Side-chain changes at a nanobody interface with a Chitinophagaceae PKD domain-containing protein

The site on this PKD domain-containing protein from Chitinophagaceae presents a mixed chemical problem. A helix places acidic side chains among aliphatic ones, and the neighbouring strand and loop intersperse small polar residues with further hydrophobic groups. A binder, here a 117-residue nanobody, has to accommodate charged and nonpolar surface side by side.

Target sequence: MLAAIATISSCSKAIDCVLEGATTSISATKDASNVKQYTFKPGYLGSHSVSTVDWDFGDGQKTTTTGVASVVHTYATAGTKQVKATIKIKNKNKTCSAMPQKAVEVQ

Starting nanobody sequence: QVQLVESGGGLVQAGGSLRLSCAASGITFPINLMAWYRQDPGKQRALVARILRSGLTDYDDSVKGRFTISRDNAKNTVHLQMNSLKPEDTAVYYCNAVVVDENKKYWGQGTQVTVSS

Backbone model:
Amino acid sequence: MLAAIATISSCSKAIDCVLEGATTSISATKDASNVKQYTFKPGYLGSHSVSTVDWDFGDGQKTTTTGVASVVHTYATAGTKQVKATIKIKNKNKTCSAMPQKAVEVQ
Amino acid sequence: QVQLVESGGGLVQAGGSLRLSCAASGITFPINLMAWYRQDPGKQRALVARILRSGLTDYDDSVKGRFTISRDNAKNTVHLQMNSLKPEDTAVYYCNAVVVDENKKYWGQGTQVTVSS
């Protein structure tokens, strides 16, 4: 995974942010009853905490969640959707961003 | 079944060196991050050093210049070269592997490092 290294804000924090970002991911679970509905959850296995996640569902729709909360999204049309999550990782008064992506094949 | 097996711990005199090794087996996805943590009695595990699959490293300030972390991506092994050891380096050292594709972290059983004065 290639995290968005361009969001790194300082030299000492740059290395920490790259390492923290490398632990991020997107979990996507298709609903059992509605093939166009997905539950997305941010993955984070690093040493700090997630403050907010800005979601781009790849269909023009966007939303923001807090922490590692899940979000439910229902697509209007089938096709490949490129889901992007901008995950803000907080350590006290310092912040890192990572942008994992995941392609979802909507039926 | 996933196993992380540490080796290389033991008793050493102050100023001496040890090389810790950890082999991860049973993991079929790339291991994004490997690390060494230490644990003192009654405390939470503390990061000592970590290394990305790319080779990028990060160290706790107390070990910079004395410890070197390295990994072999083909063998899923990580090493910690511990030089200029001090009595305060005495702890149980744990191997850690982060596998993003599984959304899991794995831990070894720990290896004791004891540095005598």
């Amino acid at each position: 995974m290639l995290a968005a290294i361009a969001t790194i804000s300082s030299c000492s924090k740059a290395i920490d942010c790259v390492l923290e970002g490398a632990t991020t991911s997107i979990s996507a679970t298709k609903d059992a009853s509605n093939v166009k509905q997905y539950t997305f959850k941010p993955g984070y296995l690093g040493s700090h905490s997630v403050s907010t996640v800005d979601w781009d569902f790849g269909d023009g729709q966007k939303t923001t969640t807090t922490g590692v909360a899940s979000v439910v999204h229902t697509y209007a049309t089938a096709g490949t959707k490129q889901v992007k999550a901008t995950i803000k990782i907080k350590n006290k008064n310092k912040t890192c961003s990572a942008m994992p992506q995941k392609a979802v094949e909507v039926q | 079944q996933v196993q992380l097996v540490e080796s290389g711990g033991g008793l050493v005199q102050a100023g001496g060196s040890l090389r810790l090794s950890c082999a991860a087996s049973g993991i079929t996805f790339p291991i994004n991050l490997m690390a060494w943590y230490r644990q003192d009695p009654g405390k939470q595990r503390a990061l000592v050093a970590r290394i990305l699959r790319s080779g990028l490293t990060d160290y706790d300030d107390s070990v910079k210049g004395r410890f070197t972390i390295s990994r072999d991506n083909a063998k899923n092994t990580v090493h910690l070269q511990m030089n200029s050891l001090k009595p305060e380096d005495t702890a149980v050292y744990y191997c850690n592997a982060v596998v993003v594709d599984e959304n899991k972290k794995y831990w070894g059983q720990g290896t004791q490092v004891t540095v005598s004065s």

All structures and outcomes are computed, so every statement about binding is a prediction from a model and not a measurement. Residues are numbered sequentially along each chain, without an antibody numbering scheme. Each variant is compared with the parent sequence, the highest-ranking design up to that point.

In the starting model, CDR2 of the nanobody lies against the target helix spanning Ile15 to Thr23, while CDR3 meets target Thr23 and the loop residue Leu45.

N32D alters CDR1, where Asn32 only grazes target Ala22. Predicted affinity decreases, and the variant cannot be placed reliably on the target. Added negative charge may be unwelcome near an acidic helix, although so slight an original contact does not establish this.

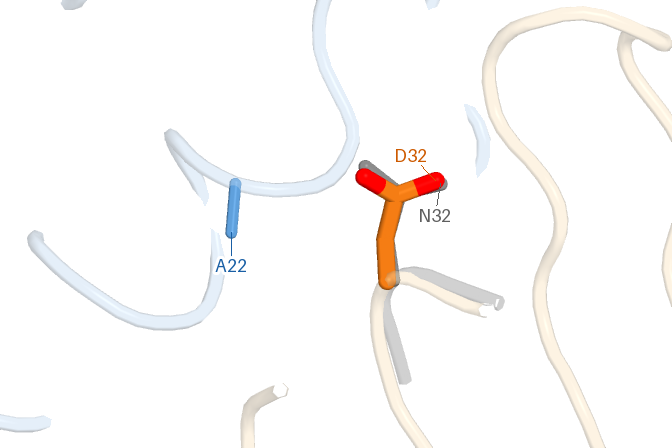
N32D near target Ala22, with the old side chain in gray, the new one in orange and target residues in blue. Dashes in these pictures mark polar contacts in a single prediction; the description keeps to bonds found in a majority of the models.

T57I replaces a CDR2 threonine in marginal contact with target Ile15 and Leu19. The variant ranks about the same and is not retained. Isoleucine remains just as peripheral, so its extra hydrophobic surface probably finds little to cover.

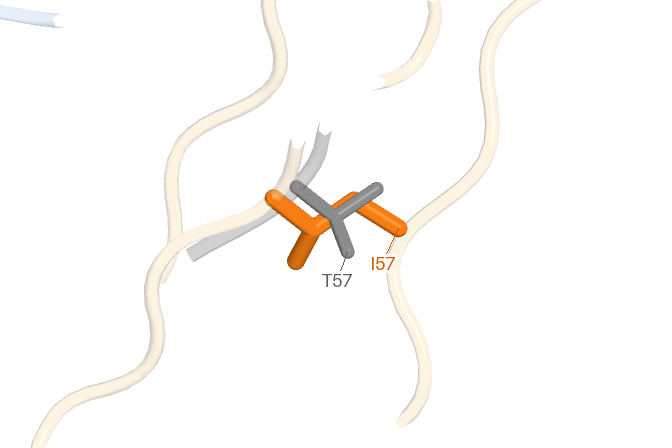
T57I, with no target residue close enough to be drawn.

K105Q changes a CDR3 lysine that rests on target Leu45. The predicted effect is negative, and no dependable model of the complex emerges. Lysine's long methylene chain may suit a leucine neighbour better than the shorter, amide-tipped glutamine does, and the loss of positive charge could also matter.

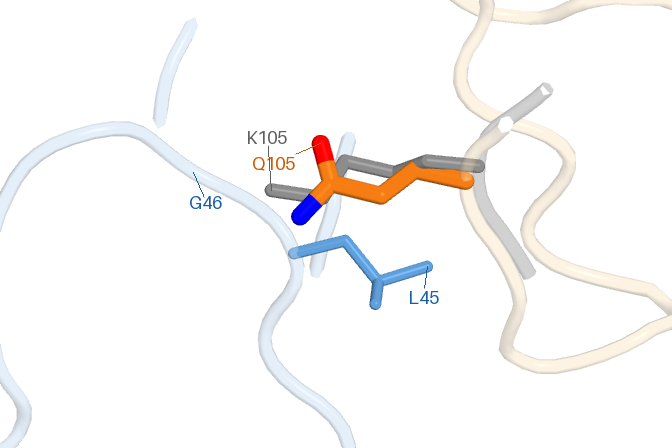
K105Q beside target Leu45 and Gly46.

R50D/D58Y changes both ends of CDR2. Arg50 forms salt bridges with target Asp16 and Glu20 and lies against Leu19, while Asp58 contacts target Ile15 and Leu19 and sits close to the like-charged Asp16. Predicted affinity is essentially unchanged, and the parent sequence stays. Asp50 keeps only the Leu19 contact, and Tyr58 lies against Asp16. Elsewhere, nanobody Tyr37 gains contact with target Ser47, and nanobody Lys105 hydrogen bonds to the backbone of target Gly46. These gains and the removal of repulsion at position 58 may offset the lost salt bridges, but the two changes cannot be separated.

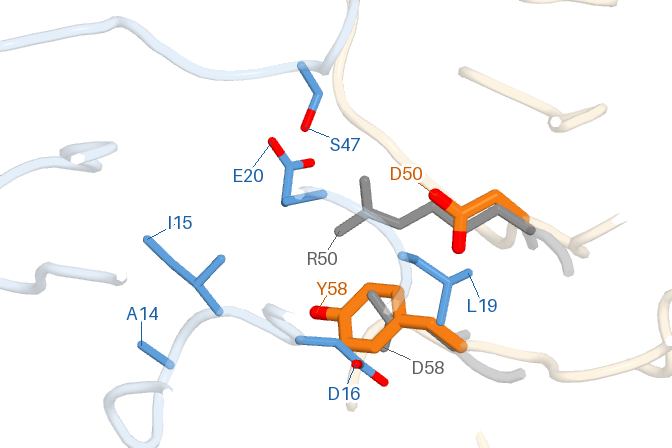
R50D/D58Y among target Ile15, Asp16, Leu19, Glu20 and Ser47.

In L33I/V100N, the original CDR1 leucine lightly touches target Leu19 and Thr23, and the CDR3 valine sits against Thr23. The variant ranks far worse and yields no trustworthy pose. A polar amide may be a poor substitute for valine's nonpolar contact, but the altered branching at position 33 could also be responsible.

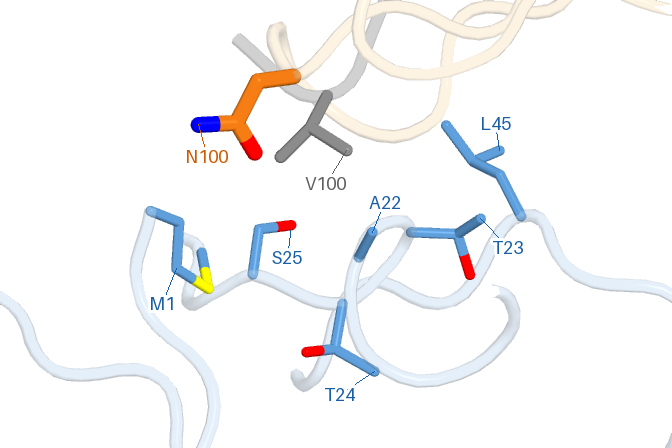
V100N near target Ala22, Thr23, Thr24 and Ser25, with the variant laid onto the parent's pose.

L52F substitutes the CDR2 leucine that covers target Leu19 and Ala22. This is predicted to weaken binding greatly, and the binding geometry becomes uncertain. Phenylalanine is also hydrophobic, so the likely difficulty is fitting a large, rigid ring against the helix.

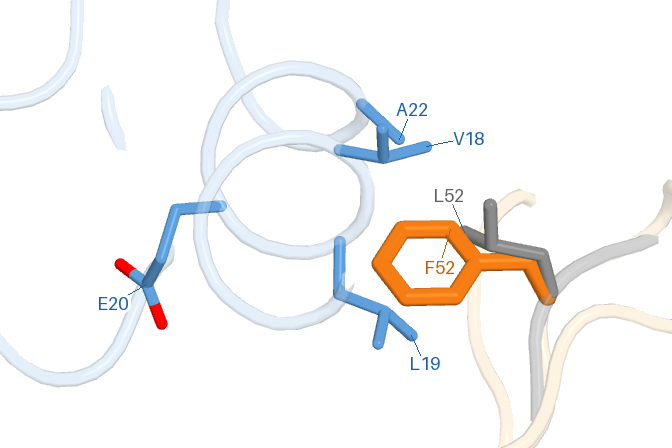
L52F near target Val18, Leu19 and Ala22, with the variant superimposed on the parent's pose.

N103F changes a CDR3 asparagine that skims target Gly43, Tyr44 and Leu45. Predicted affinity increases, and this variant becomes the parent sequence. Phe103 lies against Ile26 and Ser27 on the target strand. The ring probably buries surface that the small polar amide leaves uncovered, extending the interface.

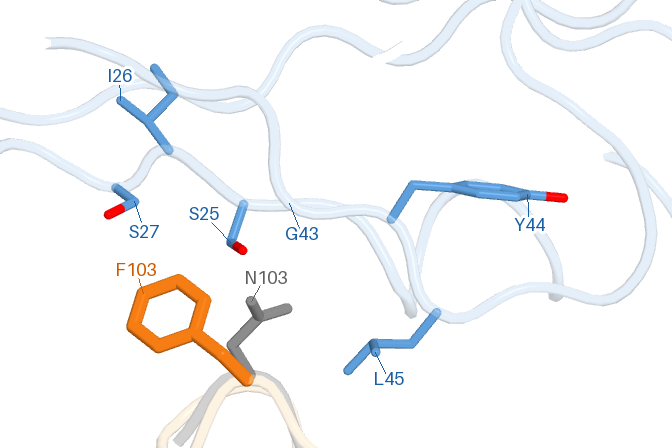
N103F among target Ser25, Ile26, Ser27, Gly43, Tyr44 and Leu45.

V100Y replaces the valine resting on target Thr23. The modelled interaction gets much weaker, with no reliable placement of the nanobody. Tyrosine is probably too bulky here, so an aromatic ring that suits one CDR3 position need not suit another close by.

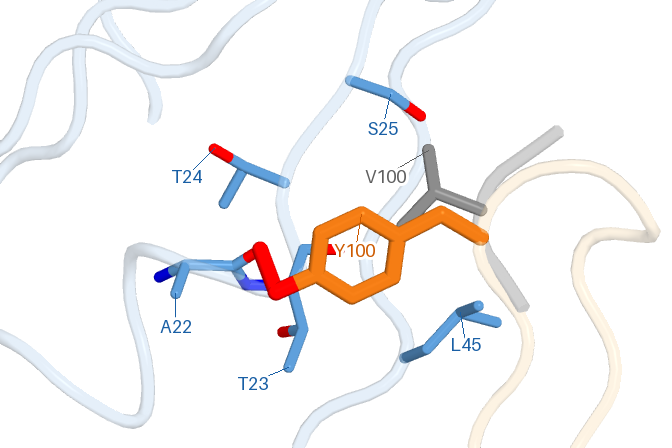
V100Y near target Ala22, Thr23, Thr24, Ser25 and Leu45.

R50L/V100Y pairs that tyrosine with a change at Arg50, which in this parent hydrogen bonds to target Ser47 in addition to its salt bridges and Leu19 contact. The predicted effect is strongly negative, and the pose is again unresolved. Leucine cannot form arginine's polar bonds, but V100Y alone causes a large drop, so little can be concluded about Leu50.

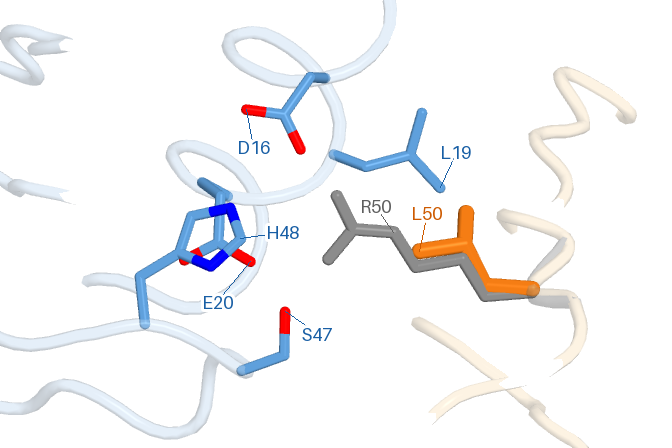
R50L near target Asp16, Leu19, Glu20 and Ser47, with the variant laid onto the parent's pose.

V98I enlarges a CDR3 valine in contact with target Thr23 and Leu45. The ranking is about level, and valine is kept. Ile98 touches the same residues, suggesting that the position has room for another carbon but gains little from it.

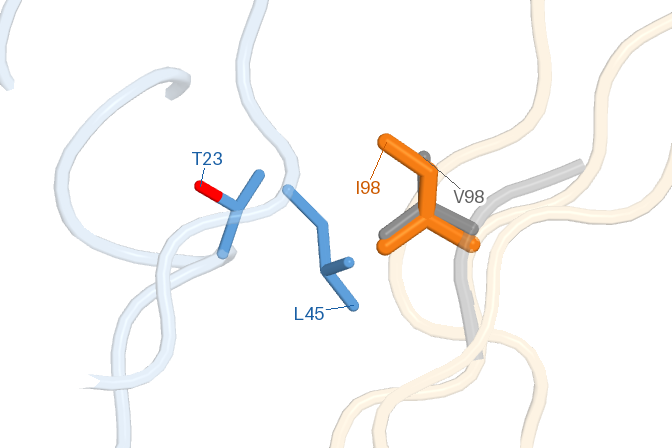
V98I beside target Thr23 and Leu45.

R50H changes only the arginine that bonds with target Asp16, Glu20 and Ser47 and lies on Leu19. Predicted affinity decreases sharply. His50 retains the Leu19 contact but loses the salt bridges and the hydrogen bond. Shorter and largely uncharged at neutral pH, histidine apparently offers nothing in exchange, unlike the compensated R50D/D58Y pair.

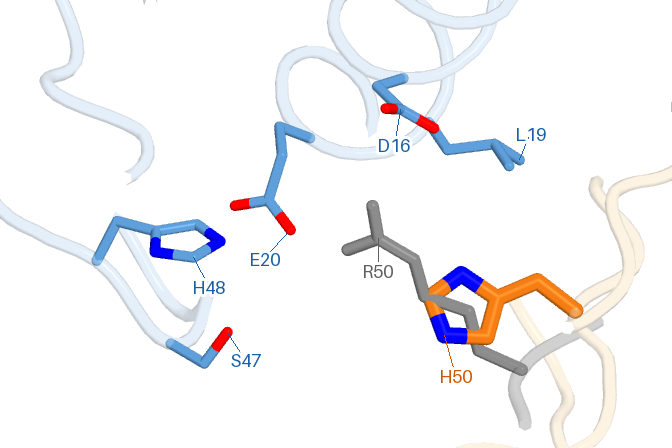
R50H among target Asp16, Leu19, Glu20, Ser47 and His48.

L52I exchanges isomers at a leucine that, in the current parent, only brushes target Val18, Leu19 and Ala22. The change is predicted to strengthen binding and is carried forward alongside N103F. Ile52 makes fuller contact with Leu19 and Ala22. Branching nearer the backbone probably places the same nonpolar volume more snugly against the helix.

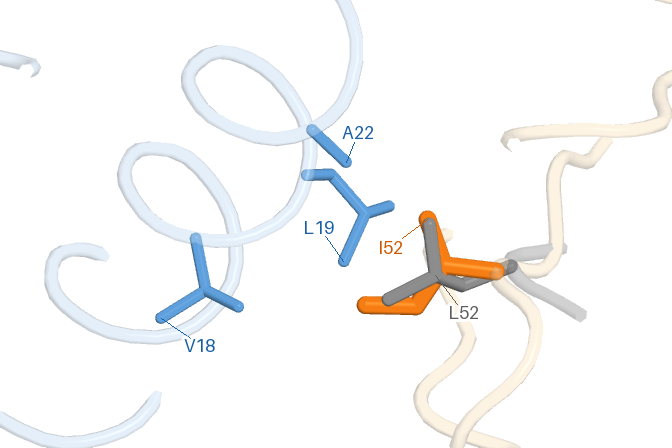
L52I against target Val18, Leu19 and Ala22.

L33K alters the CDR1 leucine loosely adjoining target Leu19 and Thr23. This variant ranks far worse, and its position on the target is poorly defined. Lysine may bring a charge into a sheltered, mostly nonpolar space, or disturb the nanobody's own packing. The faint contacts of Leu33 do not by themselves explain so large an effect.

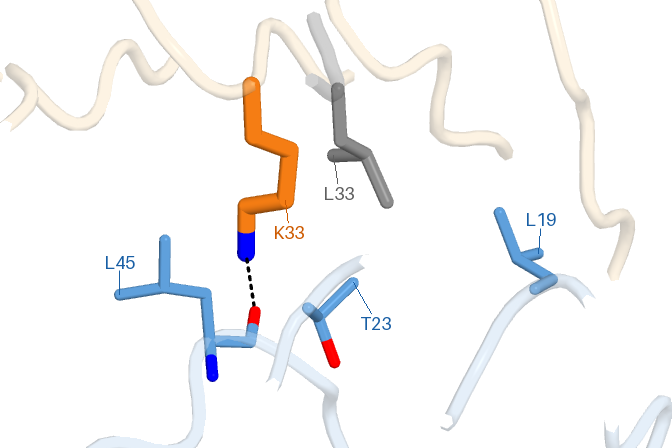
L33K near target Leu19, Thr23 and Leu45.

L56V/T57S shortens adjacent CDR2 residues, of which Leu56 lies on target Val18 and Leu19 and Thr57 grazes target Ile15 and Leu19. The modelled interaction gets stronger, and both changes join the parent sequence. Val56 and Ser57 keep the same partners, so the contacts do not explain the gain. Smaller side chains might let the loop settle more comfortably, but neither change can be credited individually.

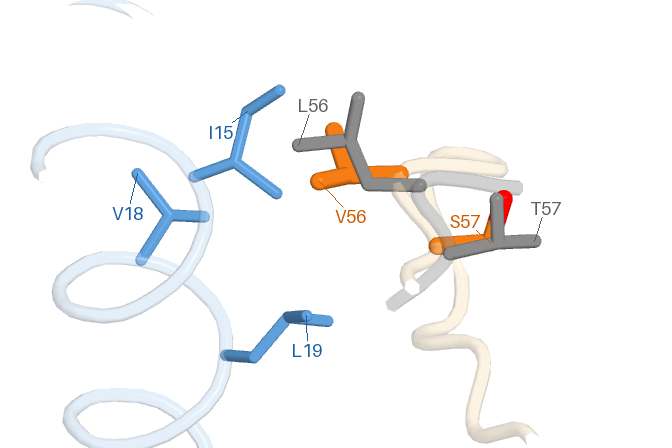
L56V/T57S beside target Ile15, Val18 and Leu19.

I52L/F103M restores leucine where Ile52 covers target Leu19 and Ala22, and replaces the ring lying on target Ile26 and Ser27. Predicted affinity decreases. Leu52 contacts Val18, Leu19 and Ala22, while Met103 leaves the strand for target Gly43 and Leu45. Losing the strand contact may contribute, but leucine already ranks below isoleucine at position 52, so the cost of methionine is uncertain.

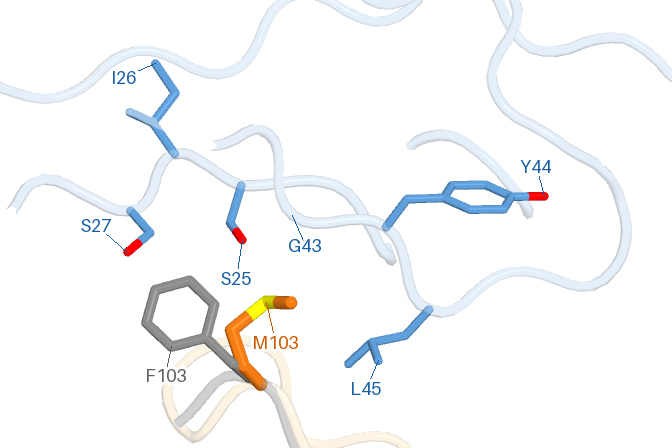
F103M among target Ser25, Ile26, Ser27, Gly43 and Leu45.

R50W puts an indole in place of the arginine paired with target Asp16 and Glu20 and resting on Leu19. The variant ranks worse. Trp50 lies against Asp16, Val18 and Leu19 without salt bridges, and the nanobody shifts. Its Leu33 gains contact with target Leu19 and its Val100 with target Thr24, but Ile52 loses Leu19 and Ala22, and Val56 loses Leu19. The new packing seems to repay only part of what is lost.

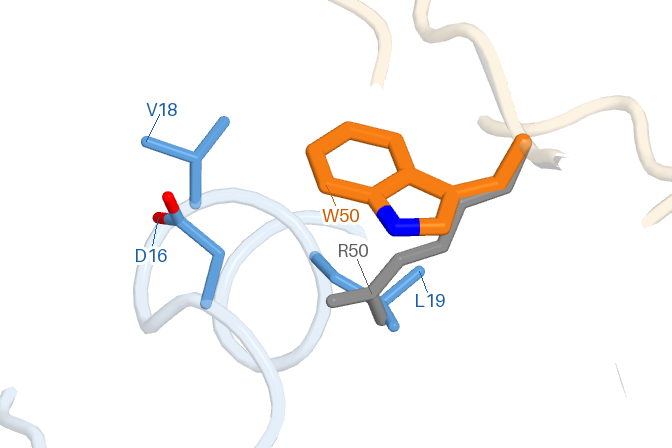
R50W near target Asp16, Val18 and Leu19, with the parent laid onto the new pose.

V100K replaces a valine that now contacts both target Thr23 and Ser25. The predicted effect is negative. The pose moves, and Lys100 keeps Ser25 but not Thr23. Together with the tyrosine result, and less directly the asparagine one, this suggests a preference for a compact nonpolar side chain.

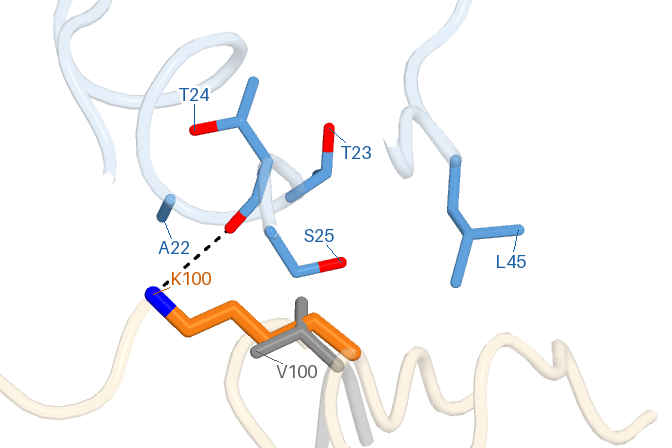
V100K near target Thr23, Thr24 and Ser25.

I52M changes the isoleucine seated on target Leu19 and Ala22. The modelled interaction gets weaker. Met52 contacts Val18 and Leu19 but leaves Ala22, and nanobody Val100 loses target Ser25. Since leucine, phenylalanine and methionine all rank below isoleucine, shape probably matters here beyond hydrophobicity alone.

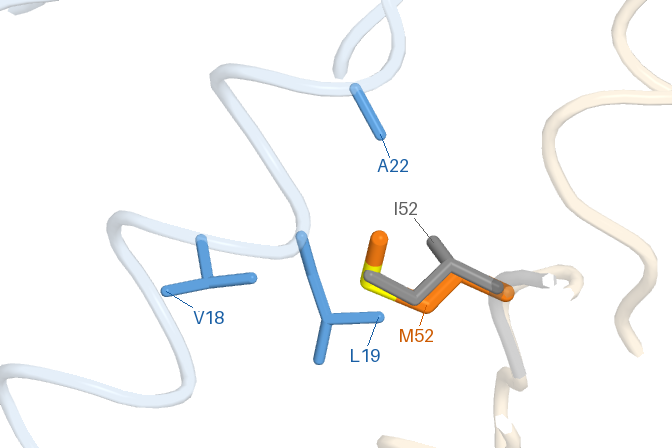
I52M beside target Val18, Leu19 and Ala22.

The highest-ranking design overall is L52I/L56V/T57S/N103F. It ranks far better than the starting nanobody, and its interface is predicted with confidence.

Final sequence: QVQLVESGGGLVQAGGSLRLSCAASGITFPINLMAWYRQDPGKQRALVARIIRSGVSDYDDSVKGRFTISRDNAKNTVHLQMNSLKPEDTAVYYCNAVVVDEFKKYWGQGTQVTVSS

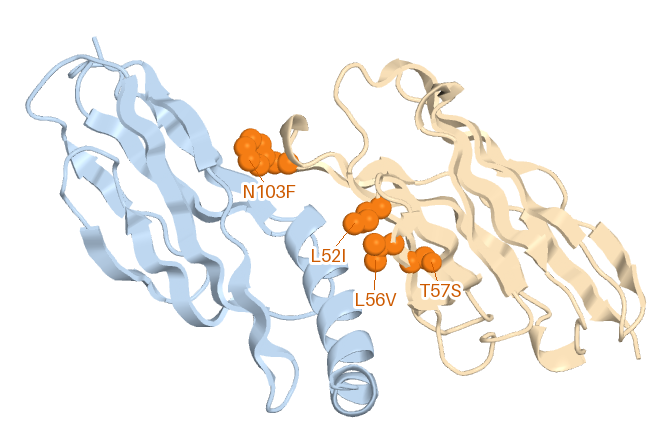
The final complex, with the target in pale blue, the nanobody in pale orange and side chains that differ from the start as orange spheres.

Against the target helix, the predictions favor a long, positively charged arginine at nanobody position 50, reaching target Asp16 and Glu20, with compact aliphatic residues covering target Val18, Leu19 and Ala22. Isoleucine is preferred at 52, and valine at 56 is favored in combination with serine at 57. Nanobody Asp58 remains close to the like-charged target Asp16, and its only tested replacement, paired with R50D, gives no net change.

In CDR3, the predictions favor valine or isoleucine at 98 against target Thr23 and Leu45, valine at 100 against target Thr23 and Ser25, phenylalanine at 103 on target Ile26 and Ser27, and lysine at 105 on target Leu45. They disfavor aromatic bulk at 52 or 100, lysine at 33 or 100, aspartate at 32, glutamine at 105, and giving up the Arg50 salt bridges without compensation.